# Reading a nanobody's interface with L-rhamnose mutarotase

The target, L-rhamnose mutarotase from Pseudomonadota: MTRRFCFALDLHDDADLIARYKAWHAPGQVPGPIIRSIREADIQSMEIWQAHDRMFMIMEVGDAFAPDAKAAADAASEDVQAWERLMWEFQKPLPKARPGEKWVAMTRIFTLEEQP

The starting nanobody: QVQLQESGGGLVQAGGSLRLSCAASGRTVSLILMGWYRQAPGKEREFVATIYPGGTTQYADSVKGRFTISRDNAKNTVYLQMNSLKPEDTAVYYCAAAERFTGIPESPEDLFDYWGQGTQVTVSS

Folding the sequences together gives this model.
């Protein structure tokens, strides 16, 4: 069984920074340890979508995915920490994000399947 | 290990200004999340301001336009410039830091792991 999670995050509104952020996420450019960390957490798919300085991430996870375990593994990995510090050069928290919150979890407000 | 030491608190008249300092050791302040919280007697600790590793800042609505968070990387110090002070700004102000980030989206309720001892700010009418 898979579960879906959706998140929002902004980028600094600077054309060069946005271009560099996208380059870091091009095929083969994300460091191997980061990709391995994601797969080892039972994250089965992950996409980041961008419009101007807005981003949307959607991921689908398996039954073994445990958010607390993933957070703990990230905190213990110097490769992840280096990557996340680099990402903060490009990323801008949403205006109403909680202090220190990066990707903000979104709430589904409509689904066609629940309509008459 | 991150250690934080606040200074700059004191007594000030309403409408006045103060600058709080937070000297950090153990980590470079530009590489971690730094913030200010405050707690008035009998109230819960509340968020005041934060500065992200990339330099973006956030403020509580109650202090926007009056308070400014900044950092000096050479001194490894974060500041809170407080202008147009009001009696309701009276509180113990705490510097806080978080040094670890998750690569997967999560919303931990208490991200900040390191706290200073606090510095008293009293605003008289």
């Amino acid at each position: 069984m898979t579960r879906r999670f959706c998140f929002a995050l902004d980028l600094h509104d600077d054309a060069d920074l946005i271009a560099r952020y996208k380059a870091w996420h091009a095929p083969g450019q994300v460091p191997g340890p980061i990709i391995r960390s994601i797969r080892e957490a039972d994250i089965q798919s992950m996409e980041i979508w961008q419009a101007h300085d807005r981003m949307f991430m959607i991921m689908e996870v398996g039954d073994a995915f445990a958010p607390d375990a993933k957070a703990a593994a990230d905190a213990a990995s110097e490769d992840v920490q280096a990557w996340e510090r680099l990402m903060w050069e490009f990323q801008k928290p949403l205006p109403k994000a909680r202090p220190g919150e990066k990707w903000v979890a979104m709430t589904r407000i409509f689904t066609l399947e629940e309509q008459p | 290990q991150v250690q934080l030491q606040e200074s700059g608190g004191g007594l000030v008249q309403a409408g006045g200004s103060l600058r709080l300092s937070c000297a950090a050791s153990g980590r470079t302040v530009s590489l971690i999340l730094m913030g200010w919280y405050r707690q008035a007697p009998g109230k819960e600790r509340e968020f005041v301001a934060t500065i992200y590793p990339g330099g973006t800042t956030q403020y509580a609505d109650s202090v926007k336009g009056r308070f400014t968070i900044s950092r000096d990387n050479a001194k490894n110090t974060v500041y809170l410039q407080m202008n147009s002070l009001k009696p309701e700004d009276t509180a113990v102000y705490y510097c806080a830091a978080a040094e670890r980030f998750t690569g997967i989206p999560e919303s931990p309720e208490d991200l900040f792991d390191y706290w200073g001892q606090g510095t008293q700010v009293t605003v008289s009418s």

On the target, the site includes a helical face bearing Gln81, Glu84, Arg85 and Trp88, a loop running from Gln91 to Trp103, and nonpolar strand residues Phe7, Met57 and Met59. Numbering is sequential along each chain, not by an antibody scheme. All structures and binding effects here are model predictions, and experiments might show otherwise. Each candidate is made from the best design so far, called the template.

## CDR1 and CDR2

The variant with leucine 33 to isoleucine and threonine 56 to serine, set against the starting template, is a stronger predicted binder. Binder Ile33 adds target Trp88 to the existing Gly100 contact, while Ser56 rests on target Pro93 as threonine does. The backbone of binder Gly54 also gains a hydrogen bond to target His12. Either swap could be responsible, and both carry forward.

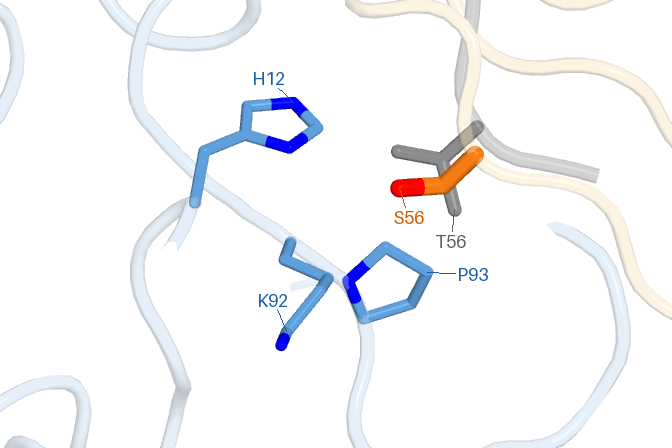
Threonine 56 to serine, with the old side chain gray, the new one orange, and target His12, Lys92 and Pro93 blue. Dashes in these pictures mark polar contacts in a single prediction; the text follows the consensus of the predictions, so the two can differ.

## CDR3 and the helical face

Given glycine 103 to methionine and serine 107 to asparagine, the model expects improved binding. Binder Met103 keeps glycine's backbone hydrogen bond to target Asp74 and adds packing against that residue and Ile38, plausibly filling empty space. Binder Asn107 only grazes target Arg98. Elsewhere, binder Pro108 meets target Glu101, while binder Thr102 loses its hydrogen bond to Asp74. This becomes the template.

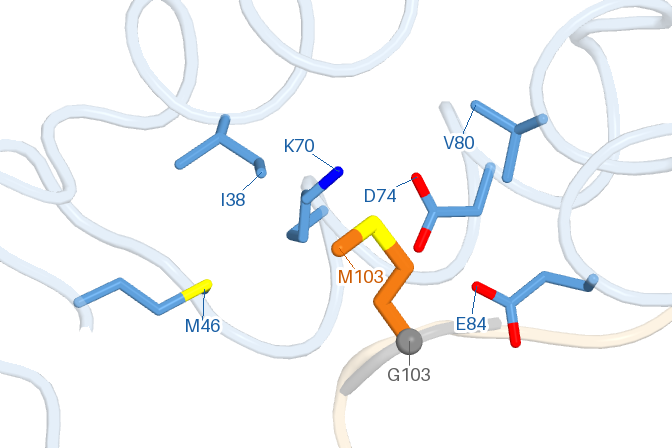
Glycine 103 to methionine, among target Ile38, Met46, Lys70 and Asp74.

The thing to know about arginine 100 to histidine with phenylalanine 101 to leucine is that the pair leaves the predicted interaction about the same. Histidine, like arginine, lies against target Ala75. Leucine holds target Gln81, Glu84 and Arg85 but misses Trp88. New hydrogen bonds from binder Ser56 may offset this and the loss of binder Met103's backbone bond. The template stays.

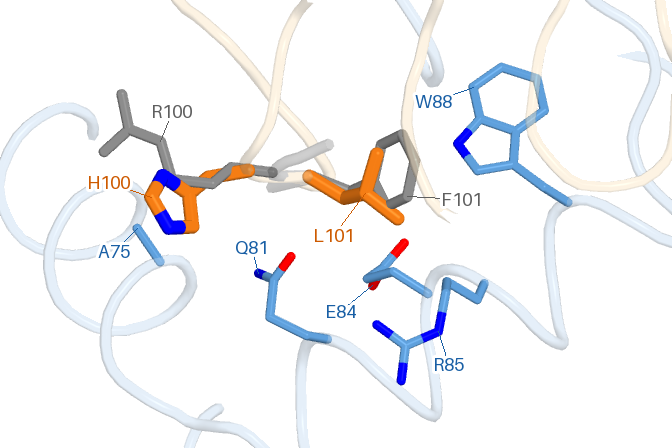
Arginine 100 to histidine and phenylalanine 101 to leucine, beside target Ala75, Gln81 and Trp88.

Grafting isoleucine 33 to threonine, glycine 54 to serine, threonine 102 to lysine and phenylalanine 112 to tryptophan onto the template loosens its modelled grip. Binder Thr33 scarcely reaches target Trp88, and Ser54 touches target His12 without glycine's backbone hydrogen bond. Lysine keeps threonine's partners and tryptophan adds target Gly100, so the cost may lie in CDR1 and CDR2, though no swap is isolated. None is kept.

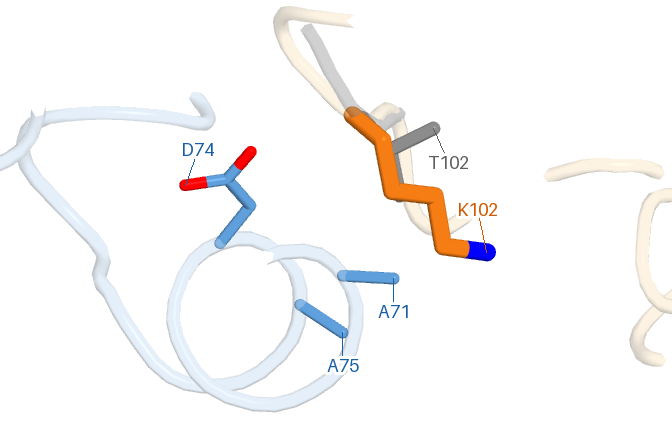
Threonine 102 to lysine, beside target Ala71, Asp74 and Ala75.

If the template is given leucine 31 to glutamate, phenylalanine 101 to leucine, methionine 103 to alanine and glutamate 106 to alanine, it is predicted to bind better. Binder Ala103 trades methionine's contacts for a backbone-to-backbone hydrogen bond with target Trp103, perhaps because a small side chain lets the loop settle differently. Binder Glu31 lies against positive target Arg85, and Ala106 against target Asp68, where an acid might be less comfortable. Leucine again gives up target Trp88. Binder Ser56 gains hydrogen bonds to target His12 and the Gln91 backbone, and binder Glu109 forms a salt bridge with target Arg98. All four swaps enter the template.

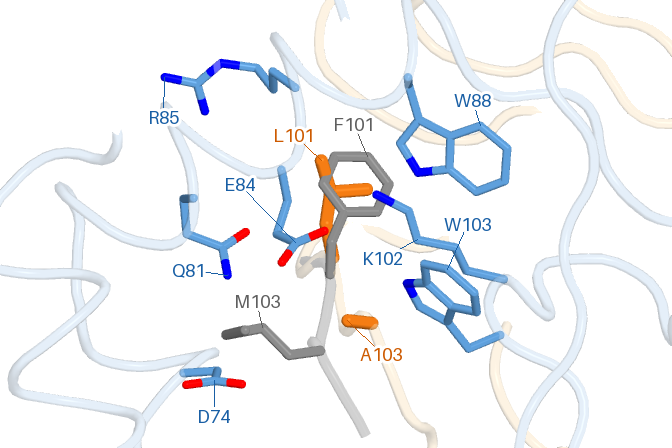
Phenylalanine 101 to leucine and methionine 103 to alanine, with target Asp74, Gln81, Trp88 and Trp103.

Introduced into this template, arginine 100 to histidine and leucine 101 to phenylalanine are a predicted setback. Histidine adds target Gln81 to the Ala75 contact, and phenylalanine recovers target Trp88. These gains do not explain the decline, and the pair is dropped.

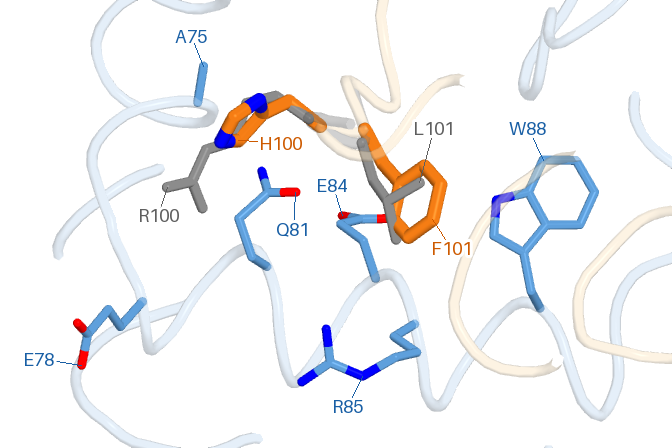
Arginine 100 to histidine and leucine 101 to phenylalanine, near target Ala75, Glu78, Gln81 and Trp88.

## CDR2 and CDR3 along the target's loop and strands

The variant with proline 53 to glutamate and proline 108 to glutamine, set against the template, is a far weaker predicted binder. In the template, Pro53 sits on target Trp88, and Pro108 on target Arg98 and Glu101. The model cannot place the candidate reliably, so its contacts are unknown. Losing two prolines may cost both packing and loop rigidity. The template stands.

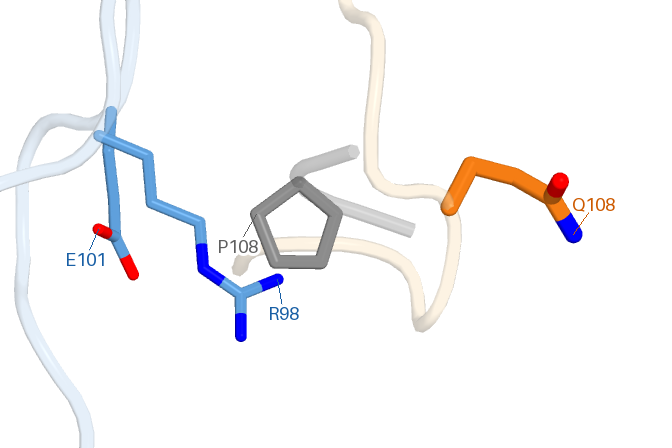
Proline 108 to glutamine, with the variant laid onto the template's pose near target Arg98 and Glu101.

Given serine 56 to leucine, arginine 100 to serine, isoleucine 104 to tyrosine and phenylalanine 112 to leucine, the model expects greatly diminished binding. No trustworthy arrangement emerges, leaving only the old contacts as clues. Leucine cannot supply serine's side-chain hydrogen bonds, and tyrosine may be too large where isoleucine meets target Phe7 and Met59. The other swaps shrink side chains resting on target Ala75 and Pro99. All are discarded.

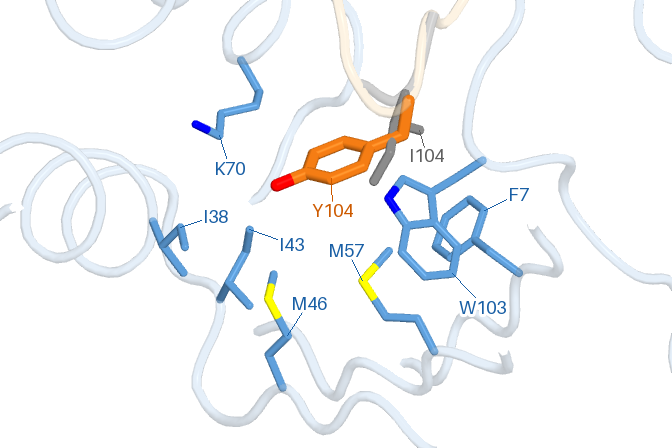
Isoleucine 104 to tyrosine, among target Phe7, Met57, Lys70 and Trp103.

The thing to know about serine 56 to methionine, glutamine 58 to tyrosine, isoleucine 104 to valine and proline 108 to tryptophan is that together they sharply weaken the predicted interaction. The binder's placement is again uncertain. The swaps remove serine's hydroxyl and the glutamine that bonds to target Ala97's backbone, and they resize two packing residues. Any of these could matter, and none carries forward.

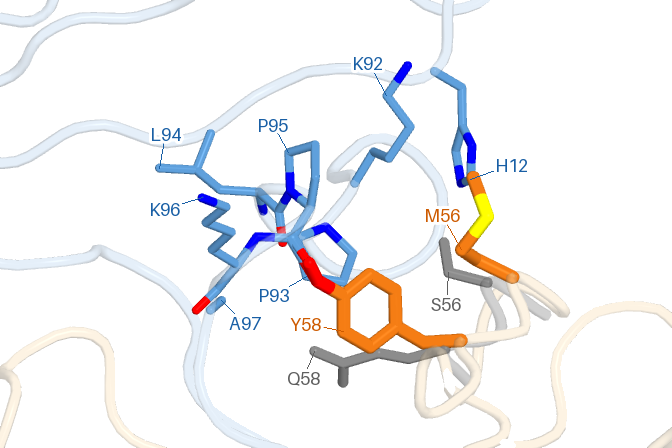
Serine 56 to methionine and glutamine 58 to tyrosine, near target His12, Pro93 and Ala97.

## CDR3 between helix and strands

Grafting arginine 100 to tryptophan and alanine 103 to asparagine onto the template loosens its computed grip. Tryptophan covers target Ala75 and Gln81. Asparagine bonds to target Lys70 and Asp74, but alanine's backbone link to target Trp103 disappears. Binder Ile104 also leaves target Phe7, and binder Glu109 loses its salt bridge, suggesting a less favorably seated loop. The template is unchanged.

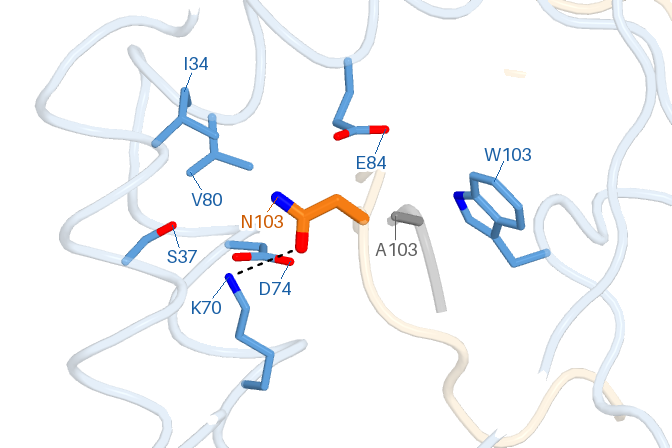
Alanine 103 to asparagine, with target Lys70, Asp74, Glu84 and Trp103.

If the template is given arginine 100 to asparagine and alanine 103 to tyrosine, it is predicted to bind worse. Asparagine leaves target Ala75 and hydrogen-bonds to Gln81 and Trp88. Tyrosine takes over target Phe7 and Met59 from binder Ile104, while the backbone link to target Trp103 and the salt bridge to Arg98 vanish. The ring seems to displace a useful neighbor, and neither swap is kept.

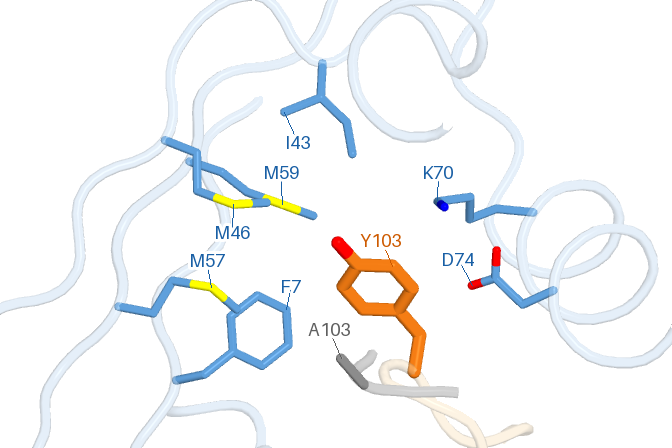
Alanine 103 to tyrosine, with the old binder laid onto the new pose near target Phe7, Met57 and Met59.

Introduced into the template, leucine 101 to isoleucine and leucine 111 to glutamine are a predicted improvement. Binder Ile101 keeps leucine's contacts and also reaches target Trp88. Phenylalanine reaches it too, so if this swap helps, shape may matter more than the contact alone. Binder Gln111 only brushes target Gly100, where leucine packs, and the salt bridge to target Arg98 is lost. Both swaps join the template.

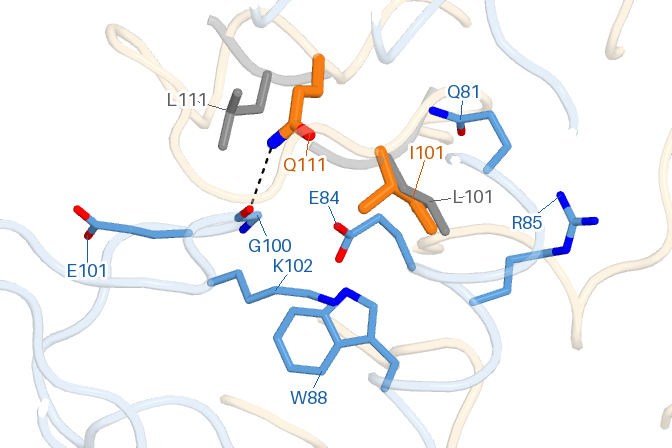
Leucine 101 to isoleucine and leucine 111 to glutamine, with target Gln81, Arg85, Trp88 and Gly100.

## Polar and charged positions in CDR2 and CDR3

The variant with tyrosine 52 to aspartate and arginine 100 to tyrosine, set against the template, is a much weaker binder in the model. Binder Tyr52 spans target Trp88, Pro93 and Gly100 and bonds to the Gly100 backbone; aspartate retains only Trp88. In this template, Arg100 bonds to target Ala75's backbone and forms a salt bridge with Glu78, whereas tyrosine merely packs. Binder Ser56 also loses its hydrogen bonds. Both loops appear to suffer, and the candidate is set aside.

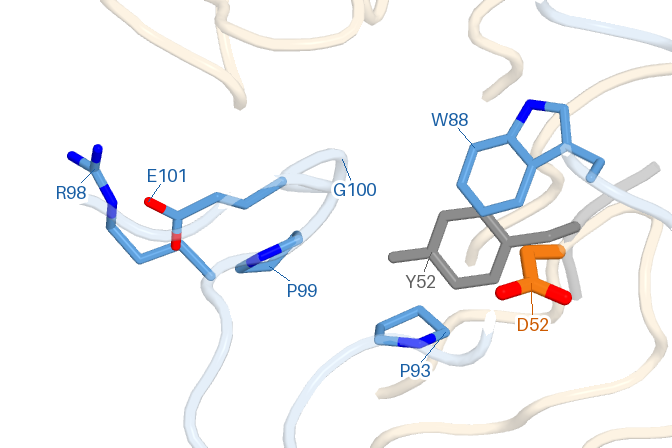
Tyrosine 52 to aspartate, beside target Trp88, Pro93 and Gly100.

Given serine 56 to glutamine and glutamine 58 to aspartate, the model expects much poorer binding. Binder Gln56 bonds to the backbones of target Trp88 and Gln91 but lacks serine's bond to His12. The shorter binder Asp58 loses both the packing on target Pro93 and the bond to Ala97. Reach probably matters here as well as polarity. The template stays.

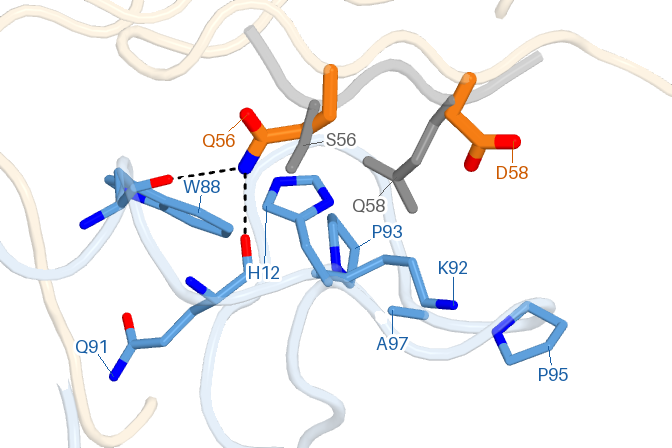
Serine 56 to glutamine and glutamine 58 to aspartate, with target His12, Gln91, Pro93 and Ala97.

The thing to know about arginine 100 to aspartate with glutamate 109 to leucine is that the pair greatly weakens the modelled interaction. The model finds no dependable way to dock this candidate. Binder Glu109 has no steady partner in the template, so suspicion falls on putting an acid where arginine pairs with target Glu78, though that is not tested alone. Both swaps are dropped.

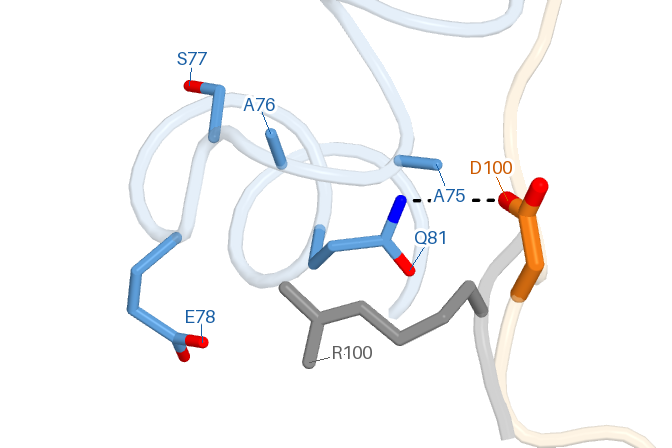
Arginine 100 to aspartate, near target Ala75, Glu78 and Gln81.

Grafting alanine 106 to aspartate and glutamate 109 to valine onto the template leaves its predicted grip essentially unchanged. Alanine skims target Asp68, while aspartate rests against Pro67, Asp68 and Ala71; valine hardly reaches target Arg98. Extra packing may be balanced by repulsion between the acids. The template is retained.

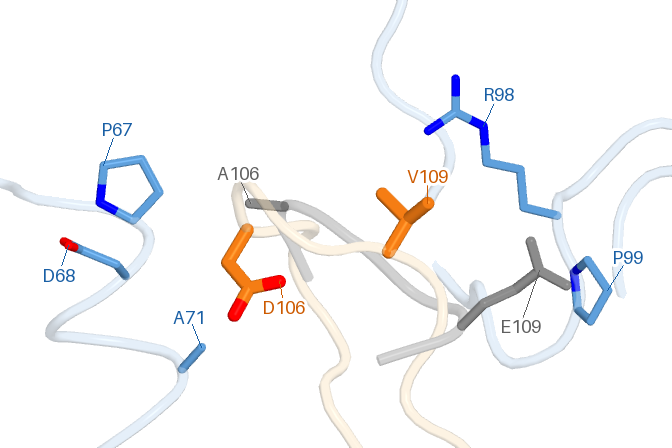
Alanine 106 to aspartate and glutamate 109 to valine, with target Pro67, Asp68, Ala71 and Arg98.

## The whole interface

The best design overall: QVQLQESGGGLVQAGGSLRLSCAASGRTVSEIIMGWYRQAPGKEREFVATIYPGGSTQYADSVKGRFTISRDNAKNTVYLQMNSLKPEDTAVYYCAAAERITAIPANPEDQFDYWGQGTQVTVSS

It is predicted to bind far better than the start, with a confidently modelled interface. Its new residues are Glu31, Ile33, Ser56, Ile101, Ala103, Ala106, Asn107 and Gln111.

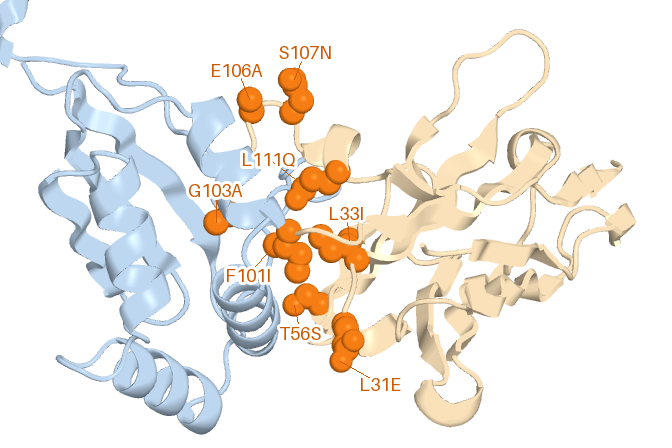
The final complex, with the target pale blue, the binder pale orange and side chains that differ from the start as orange spheres.

Because swaps always come in groups, preferences at single positions are inferences. Along the target's loop, the predictions favor an aromatic binder Tyr52 against target Trp88 and Pro93, a small hydroxyl at binder position 56 for target His12 and Gln91, and glutamine's reach at 58 for target Ala97. Binder Phe47 and Phe112 cover target Pro99, and binder Asp61 pairs with target Lys96.

In the binder's CDR3, they favor a positive Arg100 near target Glu78, a branched nonpolar Ile101 on the helical face, a small Ala103 whose backbone meets target Trp103, and an aliphatic Ile104 on target Phe7, Met57 and Met59. They disfavor combinations that put acids at binder positions 52, 58 or 100, lengthen Ser56, enlarge Ala103, or remove Pro53 and Pro108 together.